# Designing a minibinder against a Thermonema acetyltransferase

How does a small protein grip a surface where oily and charged side chains lie side by side? Covering hydrophobic groups is usually favorable, but covering a charge strips away water that something must replace. This is the problem posed by a largely helical site on a GNAT superfamily N-acetyltransferase from Thermonema.

Target sequence: MEANSSVETIQLALSDEAVLRCKHILCDLYPHIPQEDEAFLFTIRKLQVEGYNLAYIEKNGTAASLVGFRVGENLAWGKYIFIDELATAPKYRHQGLASAIIDWLTDYAKTKKCSKIFLDFVMMDQKAKAWAEQKGFKPYSTRYAITL

Starting 66-residue binder: SKKERLLERYYQLALERFRQDPDQQLHVFPVIDEDDPNIEYAVAFIFELVGGRPKLVEGEVYRRRN

This is the structural model for those sequences.
Amino acid sequence: MEANSSVETIQLALSDEAVLRCKHILCDLYPHIPQEDEAFLFTIRKLQVEGYNLAYIEKNGTAASLVGFRVGENLAWGKYIFIDELATAPKYRHQGLASAIIDWLTDYAKTKKCSKIFLDFVMMDQKAKAWAEQKGFKPYSTRYAITL
Amino acid sequence: SKKERLLERYYQLALERFRQDPDQQLHVFPVIDEDDPNIEYAVAFIFELVGGRPKLVEGEVYRRRN
Repeated sequence: MEANSSVETIQLALSDEAVLRCKHILCDLYPHIPQEDEAFLFTIRKLQVEGYNLAYIEKNGTAASLVGFRVGENLAWGKYIFIDELATAPKYRHQGLASAIIDWLTDYAKTKKCSKIFLDFVMMDQKAKAWAEQKGFKPYSTRYAITL
Repeated sequence: SKKERLLERYYQLALERFRQDPDQQLHVFPVIDEDDPNIEYAVAFIFELVGGRPKLVEGEVYRRRN
């Protein structure tokens, strides 16, 4: 079944060009962030000051699927990865790209000696929950928020 | 230029951080303009190891007026 050598290549979005390849997905996901290239780049670079990482799968000269995540450490969890977003462009959905990104991120997390990867959907529906459980995610905690 | 001065100011710090954590290629610093507090910079360095030695791949400065 896996005779096809079409292995997905995941890369960190380090350069401006790589970050800009991700813009269409992030702006669709978050309509409120700047869409003009210079302002968008500053927004992402500012997040990166605080530990944000962006990785993606490229297809046809642009990002097809991406993950934004942080490597953190605290007393309760030790070293961990928290996924801020995991998104696939509509044209490329249902092709296993999100799964490929999670497999890559699992290896990346092991390299960073993380004990856990957290995935937290703000508006998780049953399909997203089933997919996460199929990938090995289990319920861990509930997030409460106060709006200020 | 302003870009060249900012890159010069932060290069050694970025290099030291890369040497301490070579798996982290991107190192970014927030800076407020010395003359105008409404101007922010992000000063970014991308490193890689080539033959076991640090090599700067890219240095860039991003600017925003708040």

The target offers hydrophobic L14, L41, F42 and V49 among acidic D16 and E38, basic R45, K46 and K112, and polar S15 and Q48. The binder faces it with three strands and a loop. All structures and binding effects here come from computer prediction, not measurement. Each mutant is built on and compared with the best design so far, called the parent.

## 1. Positions 46 and 62

What happens when the binder changes I to A at position 46 and Y to Q at position 62? The mutant ranks far lower, with no reliable bound pose. In the parent, I46 on strand 2 rests against target L14. On strand 3, Y62 hydrogen-bonds to target D16 and R45 and packs against them, L41 and F42. Losing hydrophobic surface is a plausible cause, but the mutations cannot be judged separately.

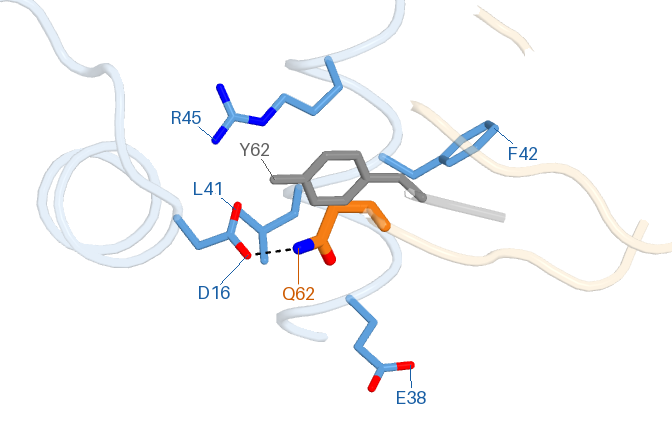
Y to Q at position 62 near target D16, F42 and R45, with the old side chain gray, the new one orange and target residues blue. Dashes in these pictures mark polar contacts in a single prediction; the text goes by what most predictions agree on, which may be fewer bonds.

## 2. Position 60

How does E to R at position 60 fare? The modelled interaction gets much stronger. The strand 3 glutamate only grazes target D16, whereas arginine forms a salt bridge with it. Offering a positive charge to an acidic neighbor probably explains the gain. This mutant becomes the parent.

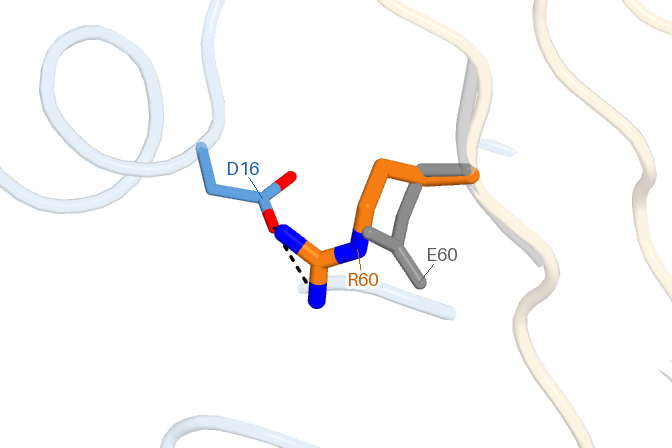
E to R at position 60, with target D16.

## 3. Position 28

What does V to I at position 28 do? It is expected to reduce affinity sharply. Valine on strand 1 packs against target V49; isoleucine keeps that contact and also reaches target R45. These contacts do not explain the loss, and the parent stays.

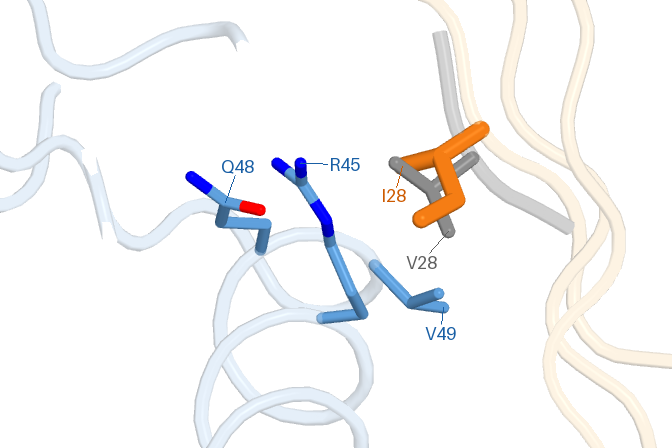
V to I at position 28, with target R45, Q48 and V49.

## 4. Positions 35 and 58

What of D to E at position 35 with E to S at position 58? The mutant ranks higher and becomes the parent. Loop position 35 makes no lasting target contact in either form. On strand 3, serine removes a negative charge that sat near target D16, and binder R60 gains a salt bridge to target E38. Less repulsion may be the reason, though neither mutation is tested alone.

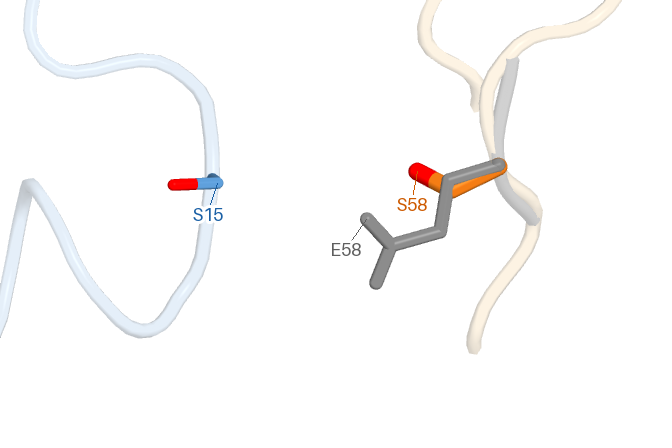
E to S at position 58, with target S15.

## 5. Positions 26 and 60

Where do L to Q at position 26 and R to K at position 60 leave the design? Predicted affinity is essentially unchanged, so the parent stays. On strand 1, glutamine trades packing on target Q48 for a hydrogen bond to it and contact with target L14. Lysine bridges to target D16 but not E38. Binder D23 and V28 also gain contact with target K112 and Q48, respectively, so gains and losses may cancel.

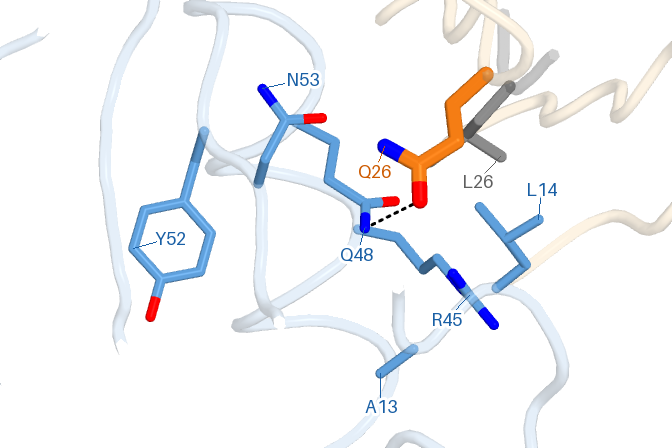
L to Q at position 26, with target L14, R45 and Q48.

## 6. Position 40

What follows from E to Y at position 40? The modelled interaction gets much weaker. Glutamate on strand 2 packs against target F42 and forms a salt bridge with target K46. Tyrosine touches both but carries no charge. Binder R64 no longer sits close to the like-charged K46, yet that apparently cannot make up for the lost bridge.

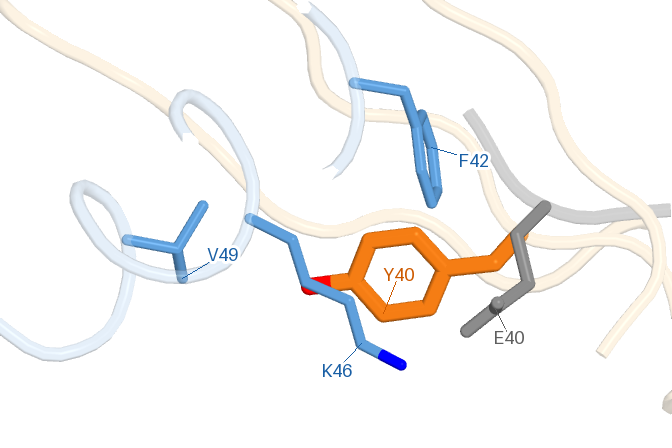
E to Y at position 40, with target F42, K46 and V49.

## 7. Positions 23 and 40

How about D to I at position 23 and E to R at position 40? This mutant ranks far below the parent. Loop residue 23 goes from brushing target K112 to packing on T111, while binder D21 and Q24 pick up K112. R40 has no bridge to target K46 and hardly meets F42. Binder R60 also loses target E38, and Y62 loses target L41. The charge reversal is a likely culprit, though it is not isolated.

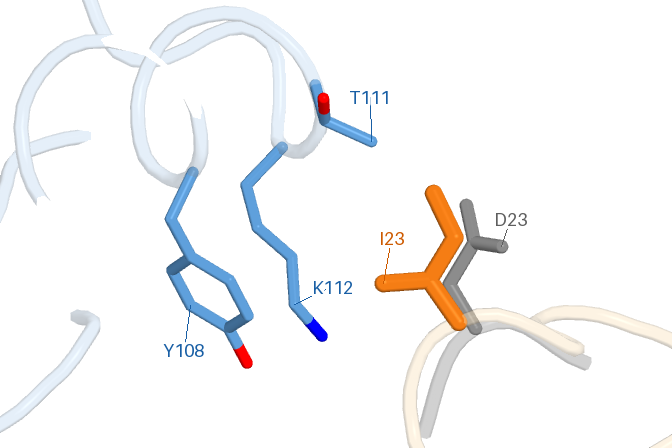
D to I at position 23, with target Y108, T111 and K112.

## 8. Position 62

What is the effect of Y to L at position 62? It is expected to reduce affinity. Leucine still packs against target L41, F42 and R45, but loses D16 and the hydrogen bonds. Binder R60 lets go of target E38, while binder I46 gains target S15. Hydrophobic packing seems to do only part of tyrosine's job.

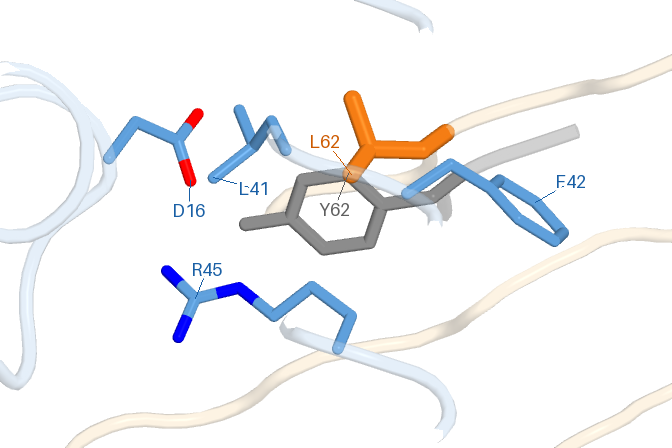
Y to L at position 62, with target D16, L41, F42 and R45.

## 9. Positions 28 and 64

How do V to I at position 28 and R to Q at position 64 fare together? The modelled interaction weakens greatly. I28 again touches target R45 and V49. On strand 3, glutamine keeps arginine's packing on target F42 and removes a positive charge near target K46. That does not rescue the isoleucine mutant, and glutamine's own effect remains unknown.

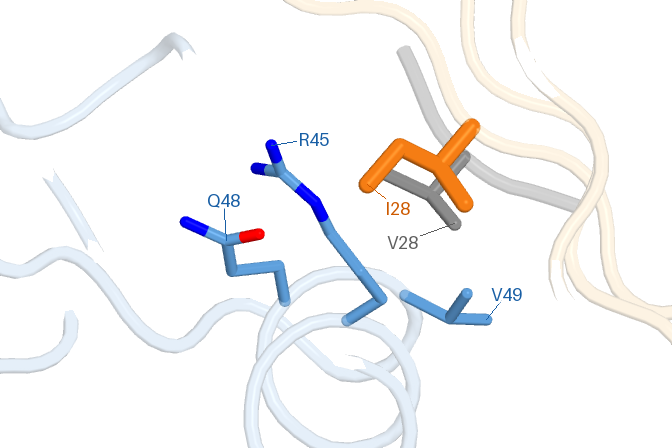
V to I at position 28, with target R45, Q48 and V49.

## 10. Positions 24 and 26

What comes of Q to S at position 24 and L to Y at position 26? Predicted affinity falls steeply. Loop position 24 has no persistent target contact before or after. Where leucine packs on target Q48, tyrosine packs on and hydrogen-bonds to both Q48 and R45. The added contacts leave the result unexplained: a busier interface need not rank higher.

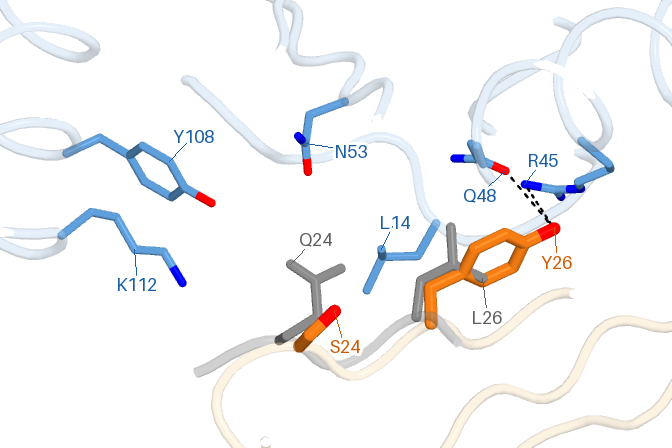
L to Y at position 26 and Q to S at position 24, with target R45, Q48 and K112.

## 11. Position 60

What if the binder changes R to E at position 60? The mutant ranks much lower. The salt bridges to target D16 and E38 vanish, and glutamate finds no stable partner. This mirrors mutant 2 and supports the inference that this acidic patch favors a positive charge.

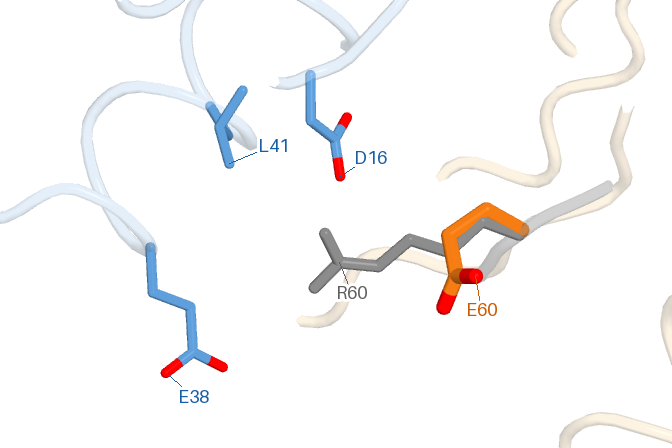
R to E at position 60, with target D16, E38 and L41.

## 12. Positions 25 and 62

What happens with Q to W at position 25 and Y to W at position 62? The design ranks far lower and has no dependable pose. In the parent, loop residue Q25 lies against target L14, and Y62 joins packing with hydrogen bonds. Tryptophan is bulkier than either and lacks tyrosine's hydroxyl, so a poor fit at either position is possible.

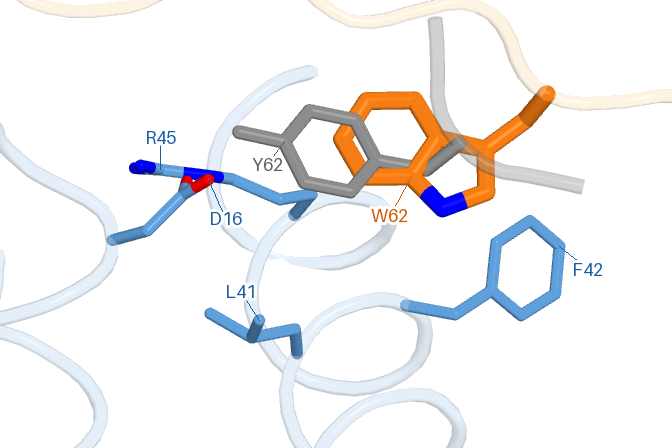
Y to W at position 62, with target D16, L41, F42 and R45.

## 13. Position 29

What does F to K at position 29 do? A large drop in affinity is expected. Phenylalanine on strand 1 only skims target V49, and lysine makes no lasting contact. So small a change at the interface hardly explains the result; the ring may instead support the binder's own fold.

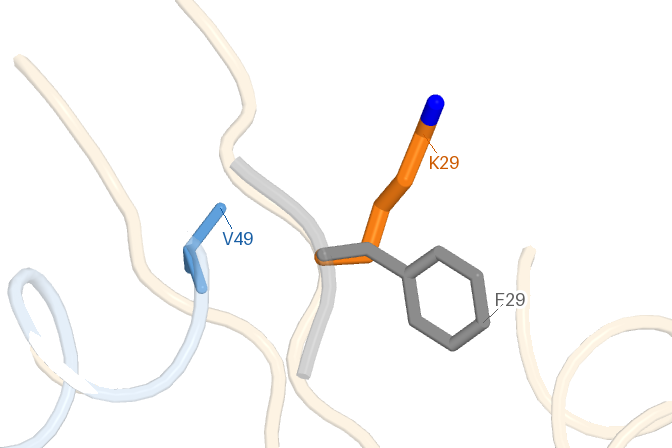
F to K at position 29, with target V49.

## 14. Positions 29 and 40

And F to Y at position 29 with E to Q at position 40? The modelled interaction is much weaker. Y29 skims target V49 as phenylalanine does. Q40 still packs on target F42, but a hydrogen bond replaces the salt bridge to target K46, and binder R64 is no longer close to K46. The lost charge fits mutants 6 and 7, although Y29 may contribute.

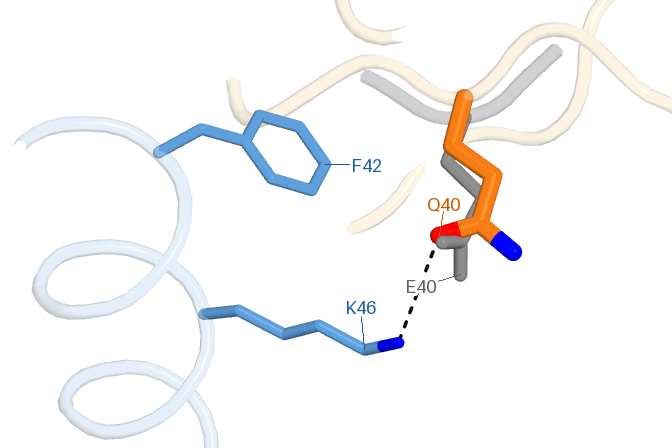
E to Q at position 40, with target F42 and K46.

## 15. Positions 30 and 62

How do P to V at position 30 and Y to D at position 62 compare with the parent? They rank far lower, and no trustworthy pose emerges. The parent's P30, on strand 1, packs against target V49. Aspartate at 62 removes the ring and would put a negative charge near target D16. Either mutation could be responsible.

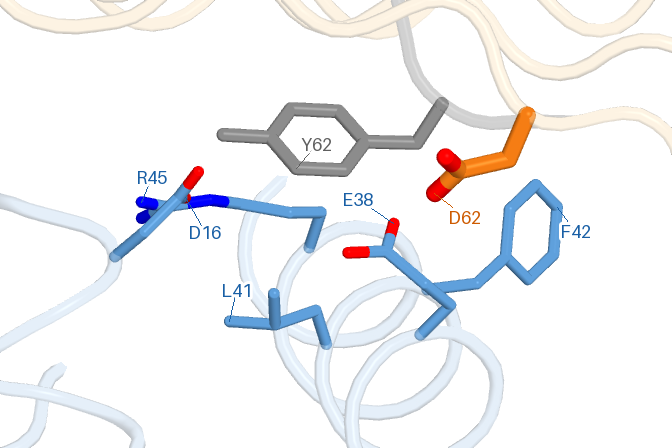
Y to D at position 62, laid onto the parent's pose, with target D16, F42 and R45.

## 16. Positions 28 and 42

What results from V to I at position 28 and A to L at position 42? The pair is expected to enhance affinity and is kept. I28 again contacts target R45 and V49. On strand 2, binder A42 scarcely reaches target F42 and R45, whereas leucine packs against both and K46. Since I28 fares badly in mutants 3 and 9, leucine probably helps by filling space, but it is never tested alone and the two may cooperate.

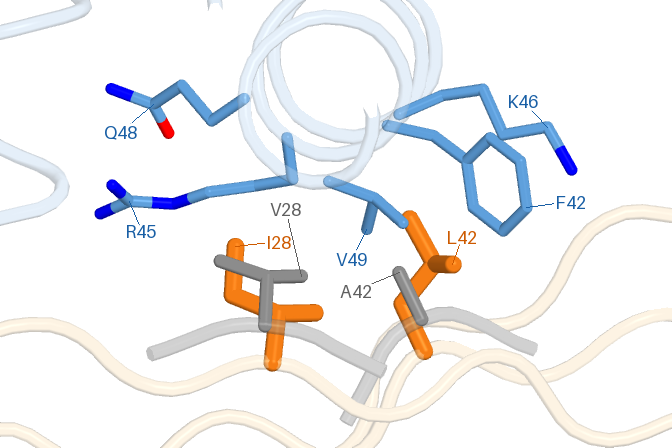
V to I at position 28 and A to L at position 42, with target F42, R45, K46 and V49.

## What the target wants from a binder

Mutant 16 is the best design overall, ranking far above the start with a confidently predicted interface. It carries I28, E35, L42, S58 and R60.

Final sequence: SKKERLLERYYQLALERFRQDPDQQLHIFPVIDEEDPNIEYLVAFIFELVGGRPKLVSGRVYRRRN

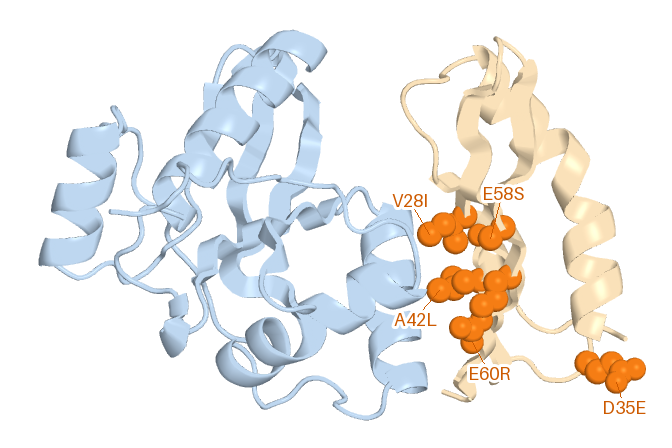
The final complex, with the target pale blue, the binder pale orange and side chains that differ from the start as orange spheres.

The predictions favor matched charges around hydrophobic packing. Binder position 60 prefers a positive side chain facing target D16 and E38, and position 40 a negative one facing target K46. Position 62 favors tyrosine, which covers target L41 and F42 while hydrogen-bonding to D16 and R45. Binder L42, alongside I28, adds nonpolar packing around target R45. Binder Q25 and I46 against target L14, L26 against Q48, P30 against V49 and R64 against F42 complete the interface, though their individual worth is unresolved.

The predictions argue against acid near target D16, against losing the charge at binder position 40, and against replacing Y62 or F29. They also disfavor I28 without L42, a reminder that a mutation's value can depend on its neighbors.